# Fitting a minibinder to a GCN5-related N-acetyltransferase

The binder covers a largely nonpolar surface of a Hyphomicrobiales GCN5-related N-acetyltransferase, where strands lie beside a helix, bordered by loops and another helical segment. The 71-residue minibinder meets it with helices 1 and 3.

Target: MTAFANAPRPLSEADDRDGFDCGRESLNAWFRWHPWANHVSGASRVNVMTDPKSHRIFGHVTLSACQIERAYLPKPQQCNQPDPVPVLLLGQLAVDKAYQGRGHAASLLQFALKSALRVAEIVGCVGVVTHPLDGGVRGFYARWGFRDLPFDPRRTMIIRMSELEQHFGVATG

Starting binder: SAAPALARKMFFELFEAPDMSLEELRRLKREVEEGRRGLGPDQRTYRGMADRFLRYLDRLIAQREREERRR

Predicted starting complex, target first:
């Protein structure tokens, strides 16, 4: 029996995406026009959260296979790494205005990070990266352990799998 | 184009593989093997990822074969 808090799930072709509004037009536009094509092609794995009563999609997040230049890592972390470094890109994290302020963004982020741990377990990857839209969003990721890639001019943030394992590893220990 | 496409396939399909039939798993395994053969000698990281994924698929396939024998 599905719990009353709907866990994130993969996007379905039948999902109604109309009316989603997180307050940031770039994210709204992406969700309106691009997520199914990205999902079905494998370019991104798109996950959504829905309201259990209305079935309305009120949140989404993506993971994508990606790579970064080894030189962008802090110098101590470059040792014994391939170039380029295989990572996962966390993107398109958004919550509808009507559902904000209730912890759903953290739930979506936690889901994406747990998914990334499963990828690391099965195929391996070095970490999860994201491109925050502004300084407030950077603070959100920083509280979860993401740190700036100091040499990336786009100021990408990363959390390494070793740090993620520590964050969740006590429960899996 | 071969290495990024292979990485996308492995990444996406690892979430679907537990629900695949034996025929689907065998098809996926052959596709990954084909992609792996297309990697160059300097793509060691992607070959390592493919080798790990193929071992994962082999475990799933063996499990499905065991389930079908019990029927």
């Amino acid at each position: 029996m599905t719990a009353f808090a709907n866990a994130p799930r993969p996007l379905s072709e039948a999902d109604d995406r109309d009316g989603f509004d997180c307050g940031r037009e770039s994210l709204n536009a992406w969700f309106r026009w691009h997520p199914w094509a990205n999902h079905v092609s494998g370019a991104s794995r798109v996950n959504v959260m829905t309201d259990p009563k209305s079935h309305r999609i009120f949140g989404h997040v993506t993971l994508s296979a990606c790579q970064i230049e080894r030189a962008y890592l802090p110098k101590p972390q470059q040792c014994n790494q391939p170039d380029p470094v295989p990572v996962l890109l966390l993107g398109q994290l958004a919550v509808d205005k009507a559902y904000q302020g209730r912890g759903h963004a953290a739930s979506l982020l936690q889901f994406a990070l747990k998914s990334a741990l499963r990828v690391a377990e099965i195929v391996g990857c070095v970490g999860v990266v994201t491109h925050p839209l502004d300084g407030g969003v950077r603070g959100f990721y920083a509280r979860w352990g993401f740190r700036d890639l100091p040499f990336d001019p786009r100021r990408t943030m990363i959390i390494r799998m070793s740090e993620l394992e520590q964050h969740f590893g006590v429960a899996t220990g | 184009s071969a290495a990024p496409a292979l990485a996308r396939k492995m990444f996406f399909e690892l979430f679907e593989a537990p629900d695949m039939s034996l025929e689907e798993l065998r098809r996926l395994k052959r596709e990954v093997e084909e992609g792996r053969r297309g990697l160059g000698p300097d793509q060691r990281t992607y070959r390592g990822m493919a080798d790990r994924f193929l071992r994962y698929l082999d475990r799933l396939i063996a499990q499905r074969e065991r389930e079908e024998r019990r029927r």

All structures and binding effects here are computed, not measured. Each step mutates the working design, meaning the best binder so far. Residues belong to the binder unless assigned to the target.

## The target helix and neighboring strands

Problem 1. Should I prioritize R52M when choosing binders to make?

Solution. No; predicted binding falls sharply. On helix 3, R52 hydrogen-bonds to the backbone of target A120 and E121 and rests against target V123. Methionine's side chain cannot donate those bonds, which may explain why the mutant has no reliable placement.

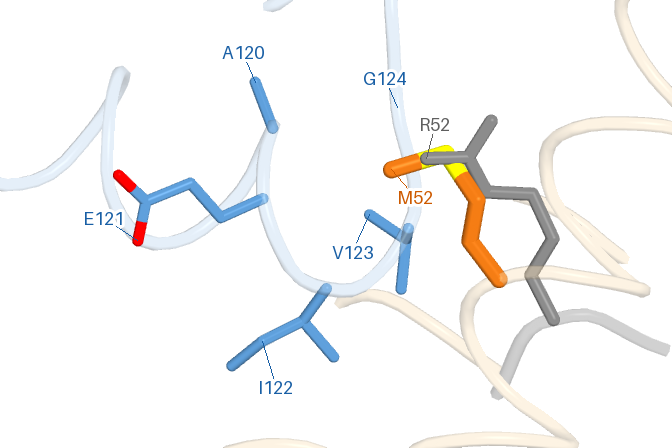
R52M is shown with the old side chain gray, the new one orange, and target residues A120 through G124 blue. The close-ups each come from a single predicted structure, whose polar contacts are dashed; the description keeps to bonds found in a majority of the models.

Problem 2. Is binding gained or reduced with F11I and R52Y?

Solution. Greatly reduced, in the prediction, with no convincing complex. On helix 1, F11 spans target R45, L63, S64, A65, L88 and V119. Isoleucine probably covers less of this patch, while tyrosine removes the charge at 52. Either could be responsible.

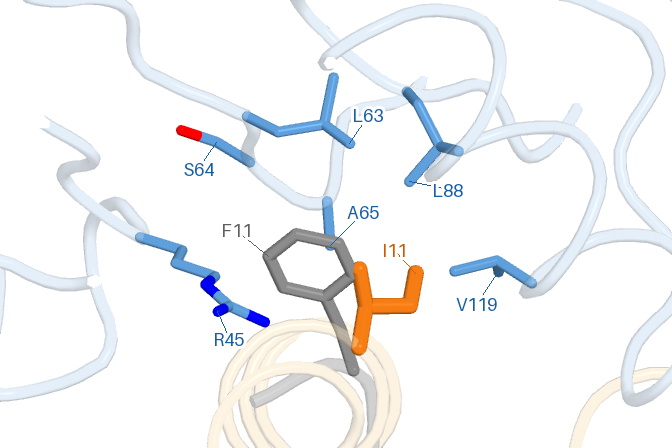
F11I is shown among target R45, L63, A65, L88 and V119.

Problem 3. Sort M49S with R52L: stronger binder, weaker binder, or no change.

Solution. A much weaker predicted binder, of uncertain orientation. Serine shortens the helix 3 side chain lying against target P86, and leucine cannot supply arginine's hydrogen bonds. Both losses may contribute.

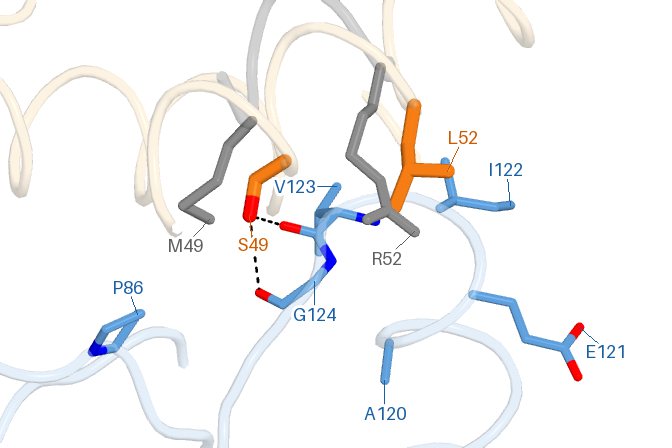
R52L and M49S appear with target P86, A120, E121 and V123.

Problem 4. Is F15V with F53W bad news for binding?

Solution. Yes, predicted binding suffers badly. F15 touches target R45 and V119, and F53 touches target V123. Valine may leave a gap and tryptophan may crowd its neighbors, but no dependable structure confirms either idea.

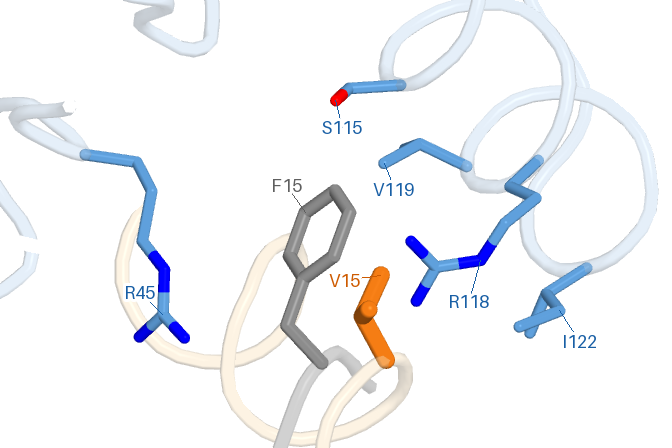
F15V is shown near target R45, S115 and V119.

Problem 5. Are L14Y, R52Y and Y56D together harmful or helpful?

Solution. Very harmful, the prediction suggests, leaving the binding mode unresolved. L14 touches target V119 and I122, and Y56 also meets that isoleucine. Added bulk and an acid beside these nonpolar residues could compound the loss of R52.

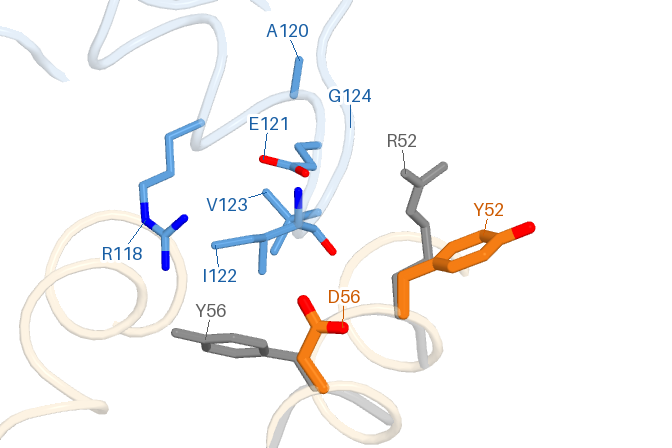
R52Y and Y56D are overlaid on the earlier design's pose beside target A120 through G124.

Problem 6. Choose one label for F12K, L14V and Y56W together: beneficial, detrimental, or neutral.

Solution. Beneficial to predicted binding, so all three enter the working design. K12 keeps target G42 and adds target S41, a polar edge that may suit lysine. V14 gives up target V119 but, like W56, retains target I122. E16 loses its salt bridge to target R45. No single mutation can take the credit.

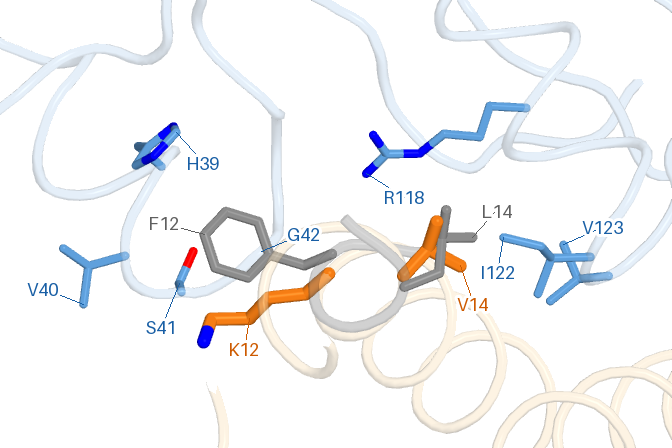
F12K and L14V appear with target S41, G42, R118 and I122.

Problem 7. Does A7F deserve priority?

Solution. Yes; predicted binding rises greatly, and F7 is carried forward. Alanine on helix 1 only grazes target A65, whereas phenylalanine settles against target A65, P86, V87 and V123, apparently filling vacant hydrophobic space. Elsewhere, R8 gains target A65, and Y46 gains target P82 and a hydrogen bond to the target's P84 backbone, although T45 leaves target P86.

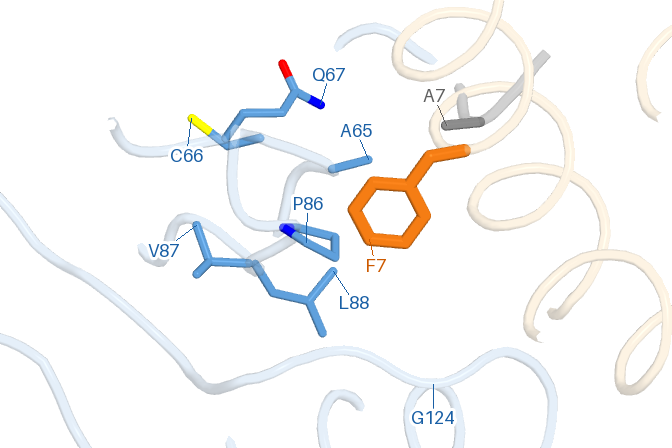
A7F is shown among target A65, P86, V87 and L88.

Problem 8. Is binding gained or reduced with E13G and R52K?

Solution. Gained, as modelled, and both join the working design. Position 13 has no lasting target contact before or after. R52 now hydrogen-bonds only to the target's A120 backbone; lysine bonds to both target A120 and E121, keeping target I122 while releasing target V123. A positive donor plausibly suits the carbonyls at this helix end, though E13G may also contribute.

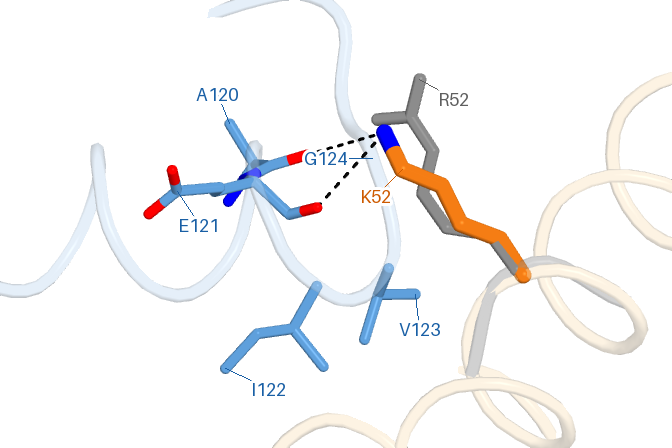
R52K is shown beside target A120, E121, I122 and V123.

Problem 9. Does V14E with F53V give a stronger binder, a weaker binder, or no change?

Solution. A far weaker predicted binder, which cannot be placed with confidence. V14 lies against target R118 and I122, and F53 against target I122 and V123. Burying glutamate may cost more than the nearby arginine repays, and valine at 53 offers less nonpolar surface.

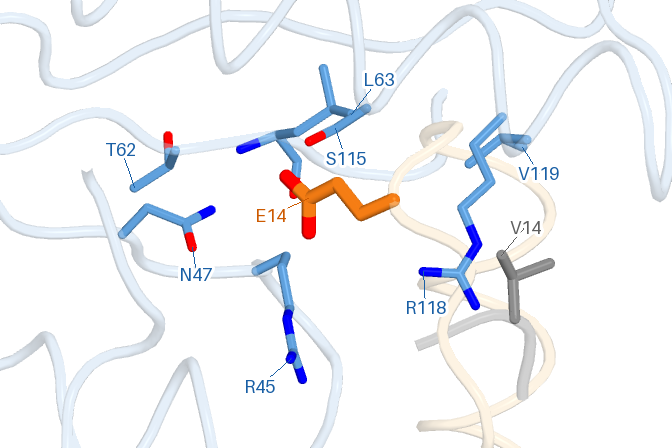
V14E is overlaid on the earlier design's pose near target R45, S115, R118 and V119.

## The rim and adjoining nonpolar surface

Problem 10. Frankly, is E16D bad news?

Solution. No, predicted binding is about the same, and E16 stays. This helix 1 glutamate only brushes target H39, V40 and R45, while aspartate forms a salt bridge with that arginine. Competition from water may cancel the benefit.

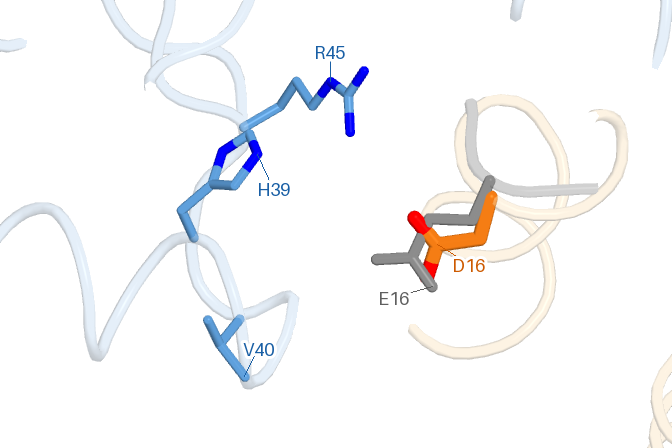
E16D appears beside target H39, V40 and R45.

Problem 11. Is M49V with F53V harmful or helpful?

Solution. Very harmful to predicted binding. V49 keeps target V123 but loses target P86, while V53 still reaches target I122 and V123. K52 loses its bond to target A120, and V14 trades target R118 for target V123. The shorter side chains may seat helix 3 less snugly.

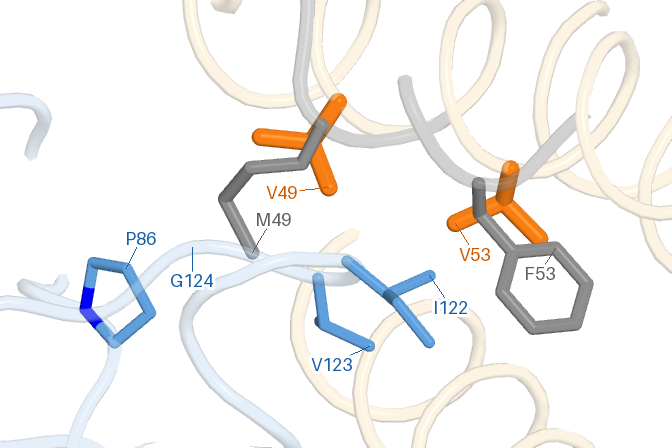
M49V and F53V appear with target P86, I122 and V123.

Problem 12. Label K12Y with W56D: beneficial, detrimental, or neutral.

Solution. Detrimental, by computation. Position 12 still touches target G42, and 56 still touches target I122. Helix 1 even gains contacts, including E16's salt bridge to target R45, so contacts alone do not explain the decline. Aspartate may be a poor replacement for a broad ring against isoleucine.

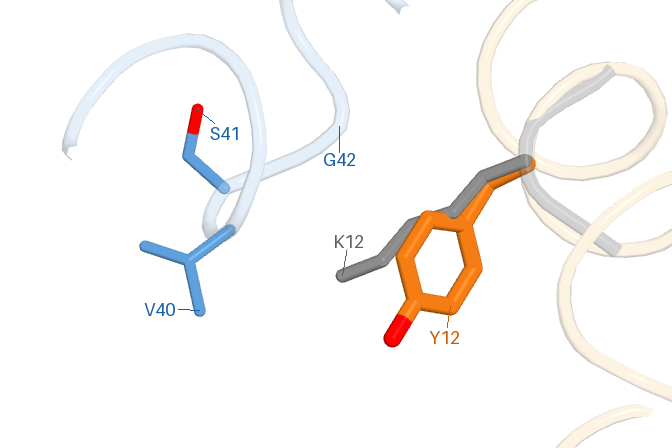
K12Y is shown beside target V40, S41 and G42.

## The proline-bearing loop and the central patch

Problem 13. Should I prioritize Y46K?

Solution. No; binding is expected to fall. On helix 3, Y46 rests against target P82 and P86 and hydrogen-bonds to the target's P84 backbone. Lysine holds none of these, suggesting that the prolines favor a ring. Despite some new contacts elsewhere, P4 also loses target Q67, and F7 loses target V87 and L88.

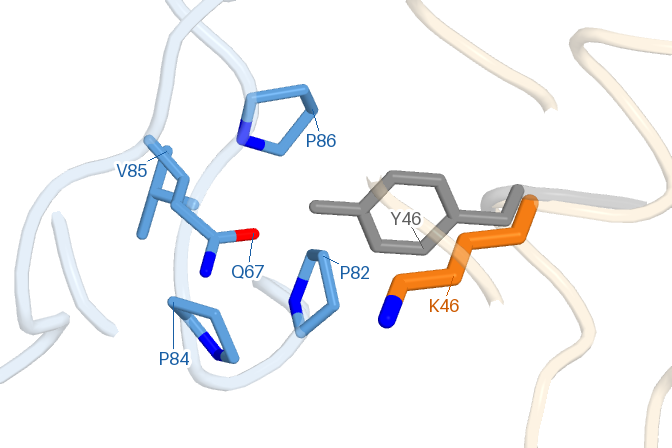
Y46K appears with target Q67, P82, P84 and P86.

Problem 14. Is binding gained or reduced with F11H, K12E and Y46I?

Solution. Predicted binding is greatly reduced. The smaller, more polar H11 loses target R45 and L63, and I46 lets go of the loop. E12 keeps target G42. Poorer packing at two sites is a plausible cause, and the return of E16's salt bridge does not rescue the combination.

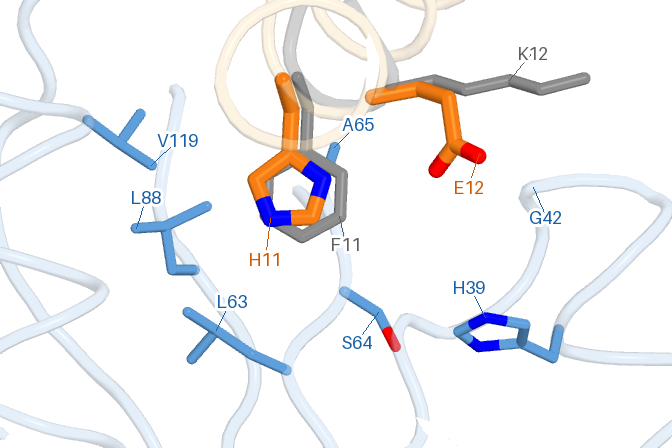
F11H and K12E appear with target G42, L63, A65, L88 and V119.

Problem 15. Sort F7A with W56Y: stronger, weaker, or unchanged.

Solution. Weaker, as predicted. Alanine gives up the ring's hydrophobic patch, merely skimming target A65, while Y56 keeps target I122. Y46 exchanges its contacts with target P82 and P84 for a hydrogen bond to target Q67. Step 7, which isolates position 7, points to the lost phenylalanine as a likely cause.

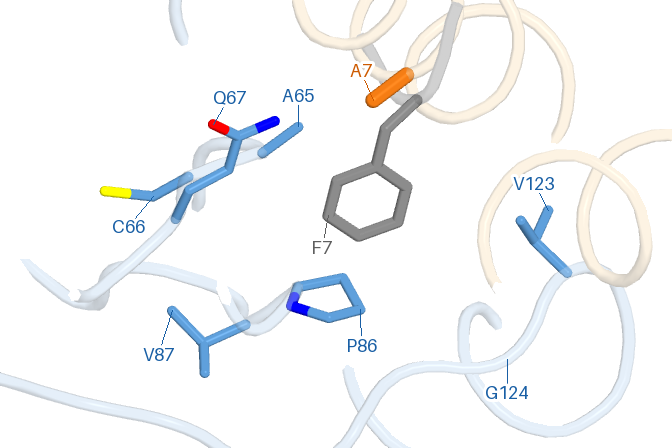
F7A is shown near target A65, P86, V87 and V123.

Problem 16. Is T45W with M49Q bad news for binding?

Solution. Yes, modelled binding suffers. On helix 3, W45 keeps target P82 and adds target P86. Q49 leaves that proline, retains target V123 and hydrogen-bonds to the target's G124 backbone. However, F7, V14 and F53 lose target L88, R118 and V123, respectively. The new contacts may come at the expense of the surrounding fit.

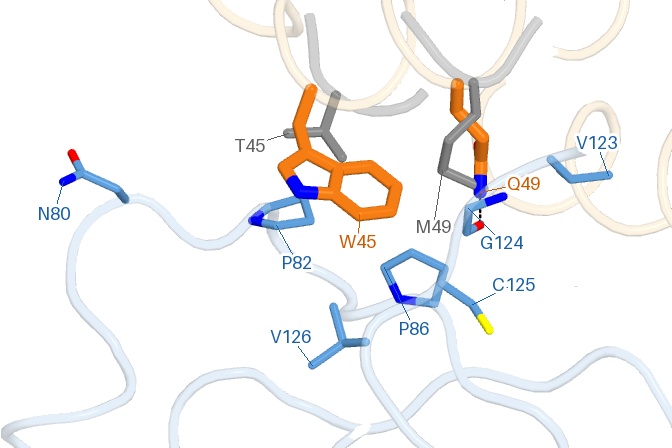
T45W and M49Q appear with target P82, P86, V123 and G124.

Problem 17. Are F7A, K52R and W56Y together harmful or helpful?

Solution. Severely harmful, according to the prediction. A7 again vacates the hydrophobic patch, and Y56 keeps target I122. R52 touches target V123 but lacks lysine's bonds to the target backbone. Only K52R distinguishes this mutant from the milder loss in step 15, which supports a preference for lysine.

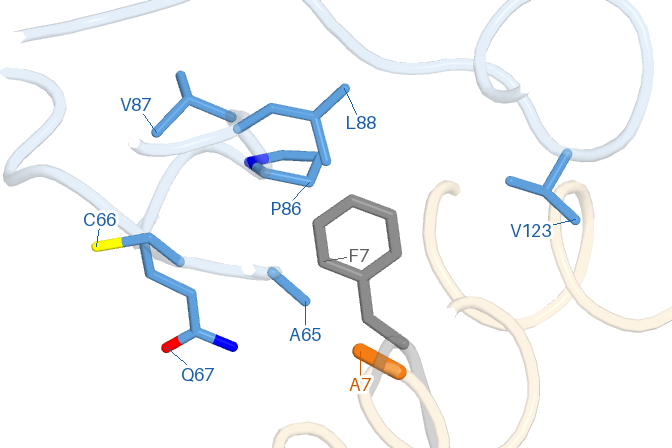
F7A is shown among target A65, P86, V87, L88 and V123.

## The whole interface

The best design comes from step 8 and carries A7F, F12K, E13G, L14V, R52K and Y56W. It is predicted to bind far better than the starting binder, through a confidently modelled interface.

Final binder: SAAPALFRKMFKGVFEAPDMSLEELRRLKREVEEGRRGLGPDQRTYRGMADKFLRWLDRLIAQREREERRR

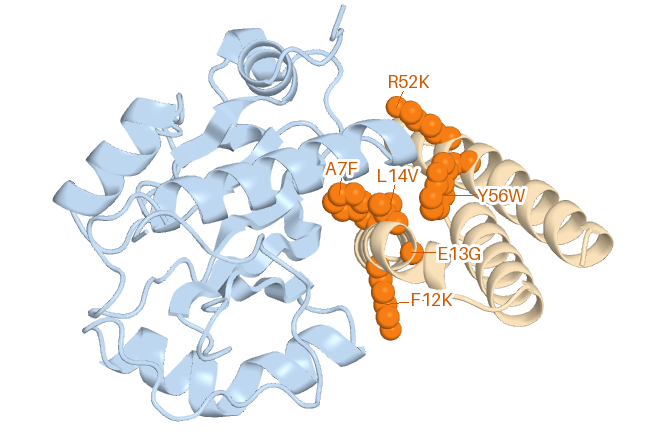
The final complex shows the target in pale blue and the binder in pale orange, with side chains changed from the start as orange spheres.

On helix 1, the predictions favor nonpolar rings over the target's strands. F7 has the clearest support, while the case for F11, and for F15 beside target V119, rests on contacts and combined mutations. On helix 3, they favor Y46 against the target's prolines and a positive hydrogen-bond donor at 52, preferably lysine, for the backbone of target A120 and E121. Substantial hydrophobic side chains at M49, F53 and W56 appear to suit target P86, I122 and V123, with compact V14 alongside.

The predictions disfavor uncharged replacements at 52, loss of the ring at 7 or 46, and combinations that shrink the hydrophobic residues at 11, 15, 49 or 53 or put acids at 14 or 56. A salt bridge from position 16 brings no clear predicted gain, so packing and backbone hydrogen bonds come first.